The starting design is a 71-residue minibinder that lays a helix and a strand against phage regulatory protein CII (CP76) from Ferrimonas.

Target sequence: MSNDKIYQLHKTLHAQSKLMGIDRLYAVVDQAFQHSRGHSIKKGTFHNKLNPDREAHKLNIDEFLHVLLALKAENHHAPILEDLLSLYGMRLEYLSDHPDRQHNYKSFMGDWMGLNKEHGDVQVALTSALSDYKISENELNGIKVELSEHIQALTRLRQALDNVCGKRLD

Starting design: SRIRMTFRPAKPGVSRRTIRRNLFLAYLFAQLVALLPKADLEDSDDDGGAIIPIVITFDDGNPVDIVIELN

Computed backbone of the complex, before any changes:
């Protein structure tokens, strides 16, 4: 994780805050902070904490979350989420901008996602049951339940493939 | 909210450890996306509520397709 990407996240937060209006953002965040914690943030300190070039001033996690929630209310939060994922080598794409691809994904990808979850649940159940090198009757029954759900997920995926044959999913 | 994830078939050379780490990270960030949905949430035909389908792409791995169900 690079310091450049952390600085970029802070720059994006600052730019989005300026687009909303930092004084407007402060009023919303300060009011919410007074309700939750019973004391306020000084306005000048709030401005400094949003500025990435003020190295002595940092948002704590509570302040960051309140800022994000306030920005969300005016739809300024998405670029910050994108930069946050970028810190971890991840890129986010919302499929709502692709309606045809979204329809295909809802049906088929839901079944595929369900299969992967049920496979993971089987792995967790086995790992937990084998942690003491013995499988109790209750643990065996739990494993059998997860196996049954995994088989059902495979069946649903097989049926879903018949329904999407010859169609684009993207 | 309920999150459903699908990991696409692994690229050659991607370790199981990397795949598991990426699924875990995708799940964590999907939870964050679910807490902060876009204002123009999906207009869905289904009865269960808002649906947010996303794709998360990793620099070192396979894309993960995610469907977030909001309630």
């Amino acid at each position: 994780m690079s310091n450049d990407k952390i600085y970029q996240l802070h720059k994006t937060l600052h730019a989005q805050s300026k687009l909303m209006g930092i004084d407007r953002l402060y009023a919303v965040v300060d009011q919410a902070f007074q309700h939750s914690r019973g004391h306020s943030i000084k306005k000048g300190t709030f401005h400094n904490k949003l500025n990435p070039d003020r190295e002595a001033h940092k948002l704590n996690i509570d302040e960051f979350l309140h800022v994000l929630l306030a920005l969300k209310a005016e739809n300024h939060h998405a670029p910050i989420l994108e930069d946050l994922l970028s810190l971890y080598g991840m890129r986010l794409e919302y499929l709502s901008d692709h309606p045809d691809r979204q329809h295909n994904y809802k049906s088929f990808m839901g079944d595929w996602m369900g299969l992967n979850k049920e496979h993971g649940d089987v792995q967790v159940a086995l790992t937990s049951a084998l942690s003491d090198y013995k499988i109790s009757e209750n643990e065996l029954n739990g494993i059998k339940v997860e196996l049954s759900e995994h088989i059902q997920a495979l069946t649903r995926l097989r049926q879903a493939l018949d329904n999407v044959c010859g169609k684009r999913l993207d | 909210s309920r999150i459903r994830m699908t990991f696409r078939p692994a690229k050659p050379g991607v370790s199981r450890r990397t795949i598991r780490r990426n699924l875990f990270l995708a799940y964590l960030f999907a939870q964050l996306v679910a807490l902060l949905p876009k204002a123009d949430l999906e207009d869905s035909d289904d009865d269960g509520g808002a649906i947010i389908p996303i794709v998360i792409t990793f620099d070192d791995g396979n894309p993960v397709d995610i469907v977030i169900e909001l309630n």

The binder's helix runs Leu25, Phe29, Leu32, Val33 and Leu36 along a largely hydrophobic target surface. Its second strand and the following loop pair with the target's backbone, through hydrogen bonds from binder Pro53, Val55, Thr57 and Asp59 to target Leu95, Glu93, Arg91 and Gly89, respectively.

Every structure, gain, loss and tie described here is a computational estimate, with nothing measured. Each variant mutates the parent sequence, meaning the best binder so far.

Imagine a variant that differs from the starting design only by Lys38Ala, removing a helix side chain that rests against target Ala78 and Tyr94. How would its affinity compare?

Prediction: Lower affinity than the parent sequence. No reliable binding arrangement emerges, but the lysine's long hydrocarbon stem may supply packing that alanine cannot. Lys38 stays.

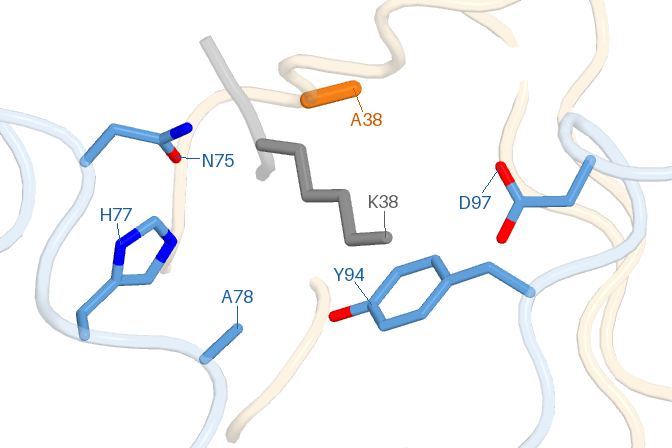
Lys38Ala overlaid on the parent's pose near target Ala78 and Tyr94, with the old side chain gray, the new one orange and target residues blue. Dashes in these pictures mark polar contacts in a single prediction; the text goes by what most predictions agree on, which may be fewer bonds.

Binder Leu36 touches target Leu68, Lys72 and Leu81, while binder Val55 and Asp59 lie against target Leu95 and Gly89. With Leu36Phe, Val55Ala and Asp59Asn, is binding tightened or loosened?

Prediction: Loosened, by the look of it, so the parent sequence stands. The variant cannot be placed with confidence. Phenylalanine might crowd the helix contact, or alanine might thin the strand's packing, but the three effects cannot be separated.

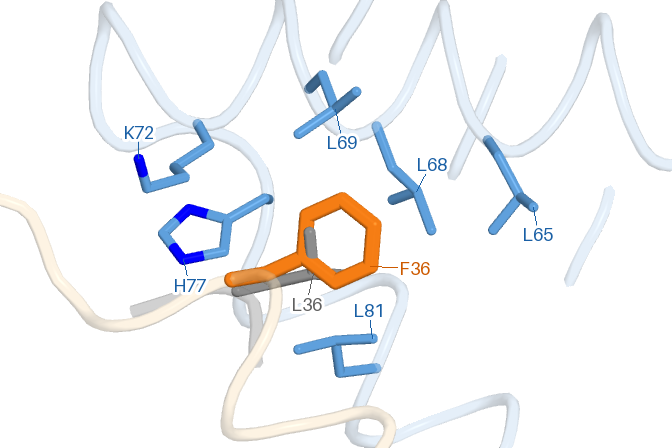
Leu36Phe beside target Leu68, Lys72 and Leu81.

In the binder's strands, Arg8 sits near the like-charged target Arg101, Val55 touches target Leu95, and Ile56 meets target Leu85 and Met90. Are Arg8Asp, Val55Tyr and Ile56Met together expected to increase affinity?

Prediction: No; a decrease is expected, and the variant is dropped. Its docking is uncertain. Reshaping two residues of the pairing strand may cost more than any relief of charge repulsion returns.

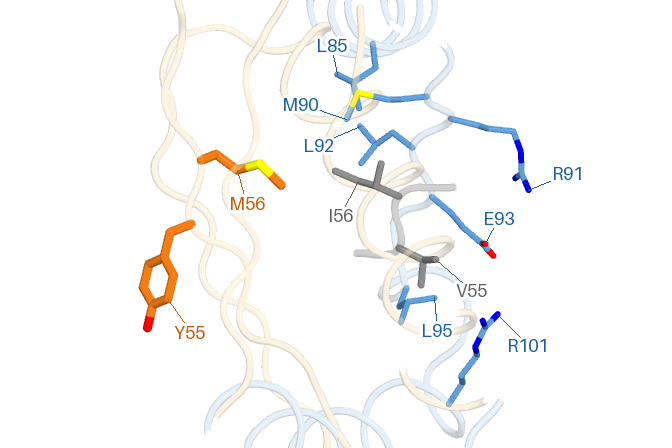
Val55Tyr and Ile56Met overlaid on the parent's pose, near target Leu85, Met90 and Leu95.

Phe29, in the binder's helix, presses against target Leu84, Leu85, Tyr88 and Met90. Does Phe29Ala reduce the binder's affinity?

Prediction: No, affinity seems to increase greatly. Alanine still touches target Leu85 and Met90. A few contacts elsewhere lapse, but binder Glu42 gains a hydrogen bond to target Gln102 and a salt bridge to target Lys106. The ring is probably too bulky here, and a methyl group lets the helix settle. Phe29Ala joins the parent sequence.

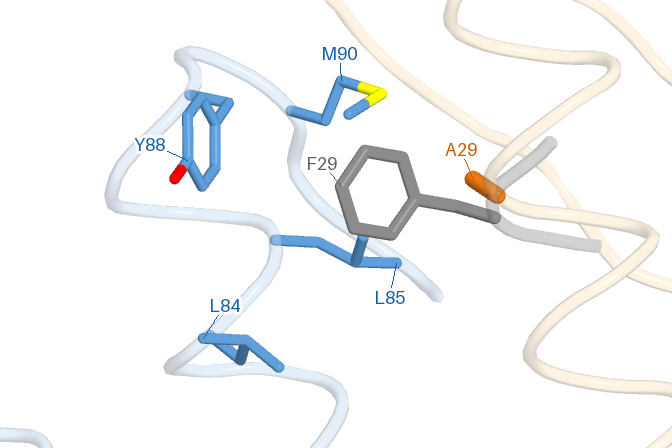
Phe29Ala facing target Leu84, Leu85, Tyr88 and Met90.

Along the binder's pairing strand, Pro53 now touches target Leu95, Gln102 and Tyr105, Ile54 meets target Leu92 and Tyr94, and Val55 meets target Leu95. Does the variant with Pro53Arg, Ile54Val and Val55Arg enhance binding?

Prediction: No, it reduces binding and is set aside. The backbone pairing survives, and Arg53 adds a hydrogen bond to the backbone of target Asp97. However, the binder shifts, position 53 leaves target Gln102 and Tyr105, and binder Lys38 loses a salt bridge to target Asp97. Those losses may outweigh the new bond.

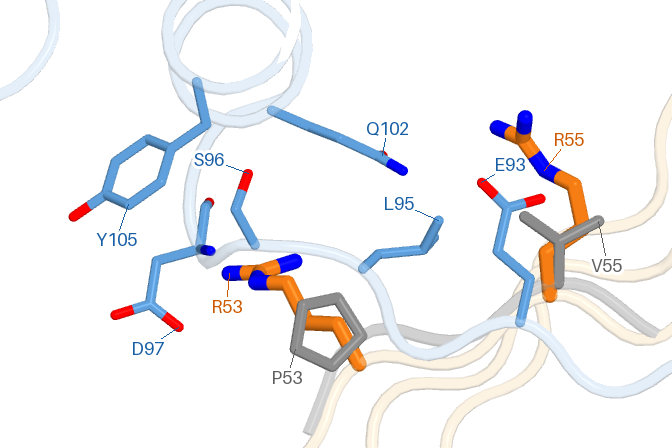
Pro53Arg and Val55Arg near target Glu93, Leu95, Asp97 and Tyr105.

In the same strand, Ile51 has no lasting target contact, whereas Ile54 rests on target Leu92 and Tyr94. Imagine a variant differing only by Ile51Arg and Ile54Ala. How would its affinity compare?

Prediction: Much lower affinity than the parent sequence, which is retained. No dependable complex emerges. Lost hydrophobic bulk at position 54 is a plausible cause, though the arginine may contribute.

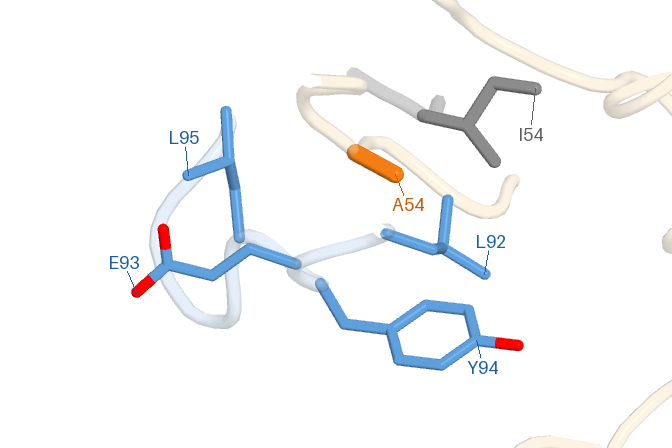
Ile54Ala opposite target Leu92 and Tyr94.

On the binder's helix, Leu35 makes no consistent target contact, and the backbone of Pro37 hydrogen-bonds to target His77. With Leu35Tyr and Pro37Ala, is binding tightened or loosened?

Prediction: Tightened, by the look of it. Tyr35 lies against target Leu65 and Leu69 and hydrogen-bonds to the former's backbone, while Ala37 only grazes target Lys72. Binder Leu36 also gains contact with target Leu68 and Leu69. Tyrosine may extend the interface, and removing proline may regularize the helix. Both mutations are carried forward, with neither tested alone.

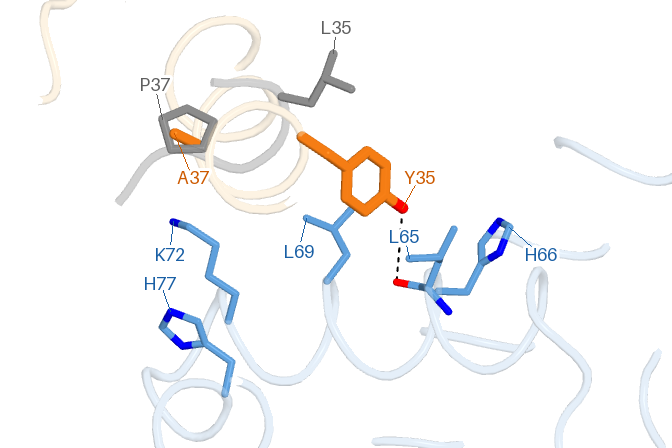
Leu35Tyr and Pro37Ala near target Leu65, Leu69, Lys72 and His77.

Binder Arg8 now has no steady partner on the target, while Ile52, in the pairing strand, leans on target Tyr94. Are Arg8Tyr and Ile52Thr expected to increase affinity?

Prediction: No; a large decrease is expected, and neither is kept. With no trustworthy arrangement to inspect, one guess is that the smaller, more polar threonine covers the target's aromatic ring poorly. Arg8Tyr could also be responsible.

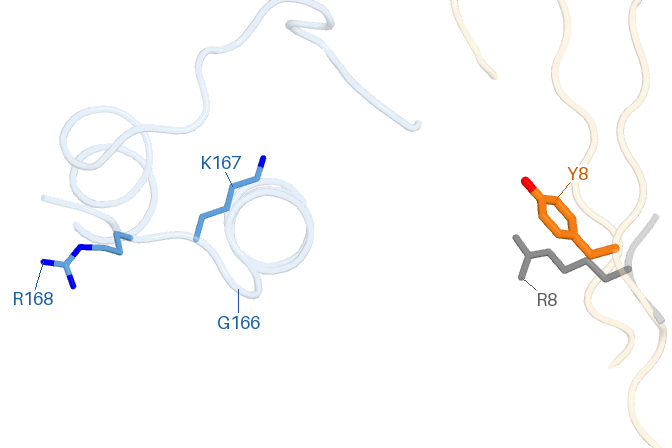
Arg8Tyr with target Gly166, Lys167 and Arg168.

Binder Tyr35 covers target Leu65 and Leu69, binder Ile51 lacks a regular partner, and the binder's loop residue Asp59 touches target Gly89 and forms a salt bridge with target Arg91. Does the variant with Tyr35Ser, Ile51Val and Asp59Thr enhance binding?

Prediction: No, it reduces binding. Ser35 merely brushes target Leu69, and Thr59 keeps the backbone bond but loses the salt bridge. A new contact between Val51 and target His98 apparently cannot make up for the missing ring and charge, so the parent sequence holds.

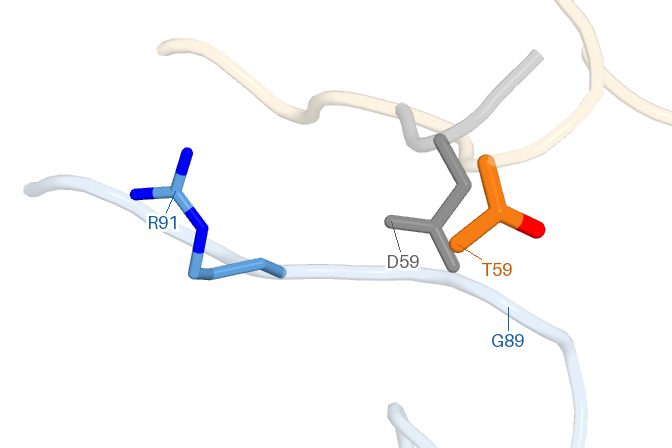
Asp59Thr beside target Gly89 and Arg91.

Does Ile52Ser, which puts a small polar side chain where the binder's strand leans on target Tyr94, reduce affinity?

Prediction: Yes, affinity seems to decrease, and Ile52 stays. Serine still touches that tyrosine and adds hydrogen bonds to the backbone of target Leu95 and Ser96. Yet binder Val33 loses target Tyr94, and binder Ile56 loses target Leu92. Hydrogen bonds must compete with water, so they probably repay little of the lost hydrophobic packing.

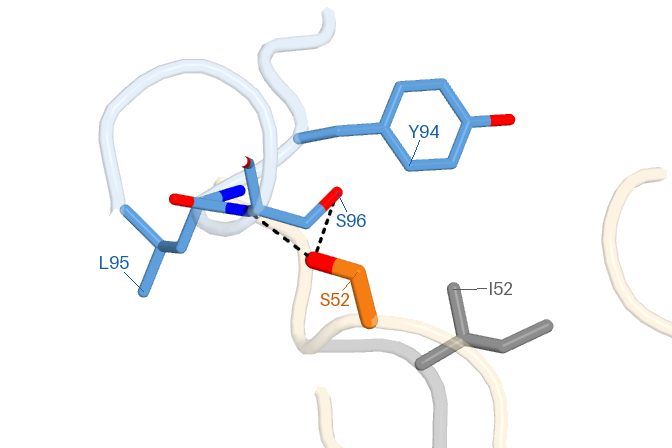
Ile52Ser alongside target Tyr94, Leu95 and Ser96.

Val33 in the binder's helix touches target Leu92 and Tyr94, and binder Asp59 engages target Gly89 and Arg91. Imagine a variant differing only by Val33Leu and Asp59His. How would its affinity compare?

Prediction: Far lower affinity, leaving the parent sequence in place. The binder shifts, Leu33 misses target Tyr94, and His59 makes no salt bridge to target Arg91. Extra bulk in a snug site and loss of the negative charge may both matter.

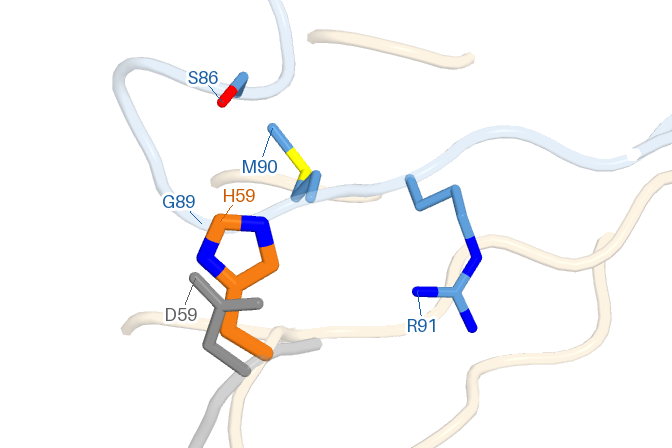
Asp59His near target Gly89, Met90 and Arg91.

Binder Leu36 nestles among target Leu68, Leu69 and Lys72, while Asp65, in the binder's third strand, has no stable target contact. With Leu36Gln and Asp65Phe, is binding tightened or loosened?

Prediction: Greatly loosened, by the look of it, so both are discarded. Gln36 keeps the same neighbors and Phe65 reaches target Val164, but binder Tyr35 loses its hydrogen bond and its contact with target Leu69. A polar amide probably suits this leucine patch poorly, although its effect is not isolated.

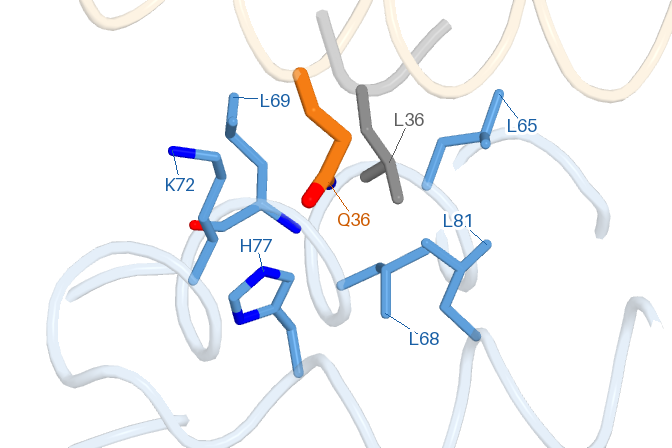
Leu36Gln among target Leu68, Leu69 and Lys72.

Binder Arg8 and the helix residue Asn22 make no persistent target contacts, while binder Val55 pairs with the backbone of target Glu93 and touches target Leu95. Are Arg8His, Asn22Gln and Val55Arg expected to increase affinity?

Prediction: Yes, an increase is expected, and all three enter the parent sequence. His8 and Gln22 remain without steady partners, and Arg55 keeps valine's contacts, so the contacts offer little explanation. Arginine might benefit from the negative charge of target Glu93, but no salt bridge appears, and the same mutation features in an earlier losing variant.

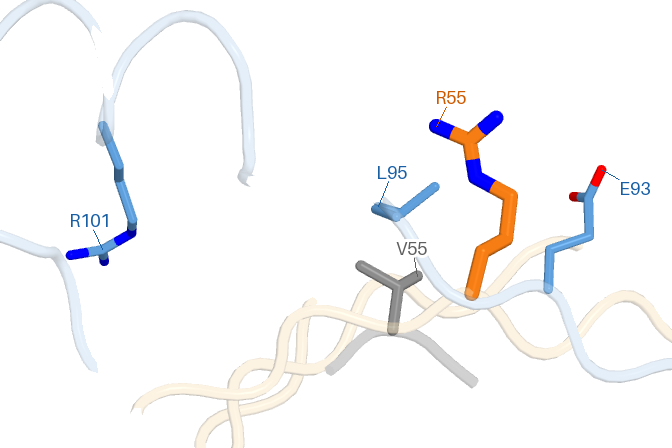
Val55Arg with target Glu93, Leu95 and Arg101.

Ala26 in the binder's helix skims target Met90, and Phe58 in its strand presses on the same residue. Binder Arg55 meets target Glu93 and Leu95. Do Ala26Glu, Arg55Gln and Phe58Val reduce affinity?

Prediction: Yes, affinity seems to decrease sharply, and none is adopted. No convincing placement is found. Adding a charge beside the hydrophobic methionine while removing its aromatic cover could be costly, as could losing the arginine.

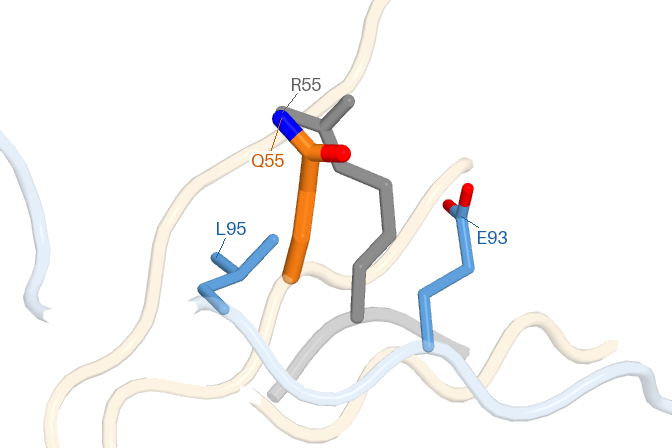
Arg55Gln overlaid on the parent's pose, beside target Glu93 and Leu95.

His8, in the binder's first strand, has no sustained contact with the target. Does the His8Arg variant, which restores the original residue, enhance binding?

Prediction: No, binding is essentially unaltered, and His8 stays. Arginine finds no steady partner either. This suggests that the earlier gain comes from Asn22Gln, Val55Arg or both.

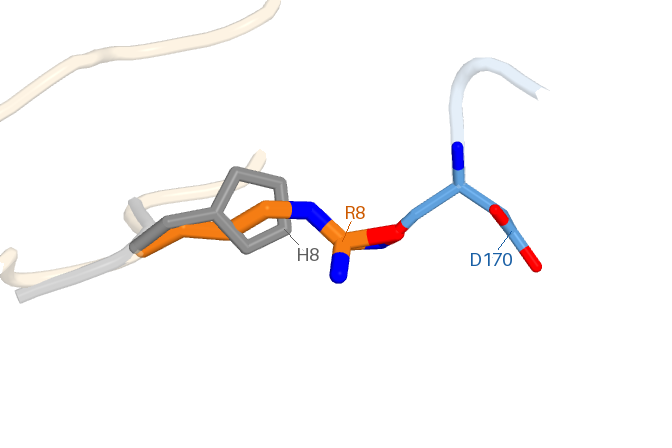
His8Arg with target Asp170, the parent overlaid on the variant's pose.

The best design overall carries Arg8His, Asn22Gln, Phe29Ala, Leu35Tyr, Pro37Ala and Val55Arg. Its interface is modelled with confidence, and it is predicted to bind far better than the starting design.

Final design: SRIRMTFHPAKPGVSRRTIRRQLFLAYLAAQLVAYLAKADLEDSDDDGGAIIPIRITFDDGNPVDIVIELN

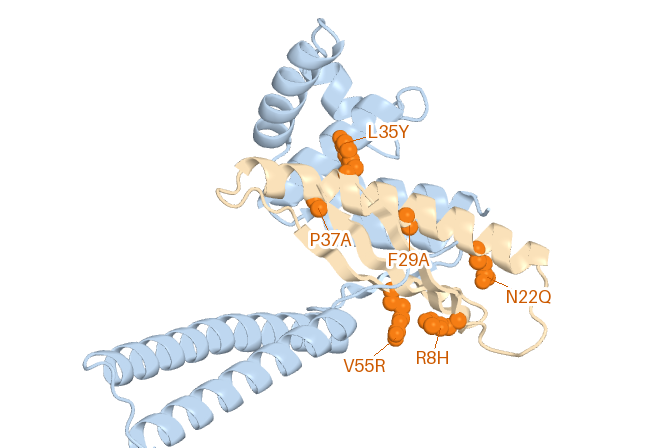
The whole final complex, with the target pale blue, the binder pale orange and side chains that differ from the start as orange spheres.

Against this target, the predictions favor a binder helix with a closely fitted hydrophobic face. Leu25, Leu32, Val33 and Leu36 supply packing, and the clearest single lesson is to keep position 29 small where it faces target Met90. Tyr35, introduced together with Ala37, extends this face onto target Leu65 and Leu69, and binder Asp40 adds a salt bridge to target Lys72.

They also favor backbone pairing through binder positions 53, 55, 57 and 59, with hydrophobic Ile52, Ile54, Ile56 and Phe58 covering target Tyr94, Leu92 and Met90. Binder position 55 accommodates arginine, and position 8 takes histidine or arginine about equally. Lys38 is worth keeping, and probably Asp59, although its replacements all come with other mutations. What to avoid, judging partly from combined mutations, is extra bulk at binder positions 29 and 33, polar side chains at 36 and 52, a charge at 26, and smaller side chains at 35, 54 and 58.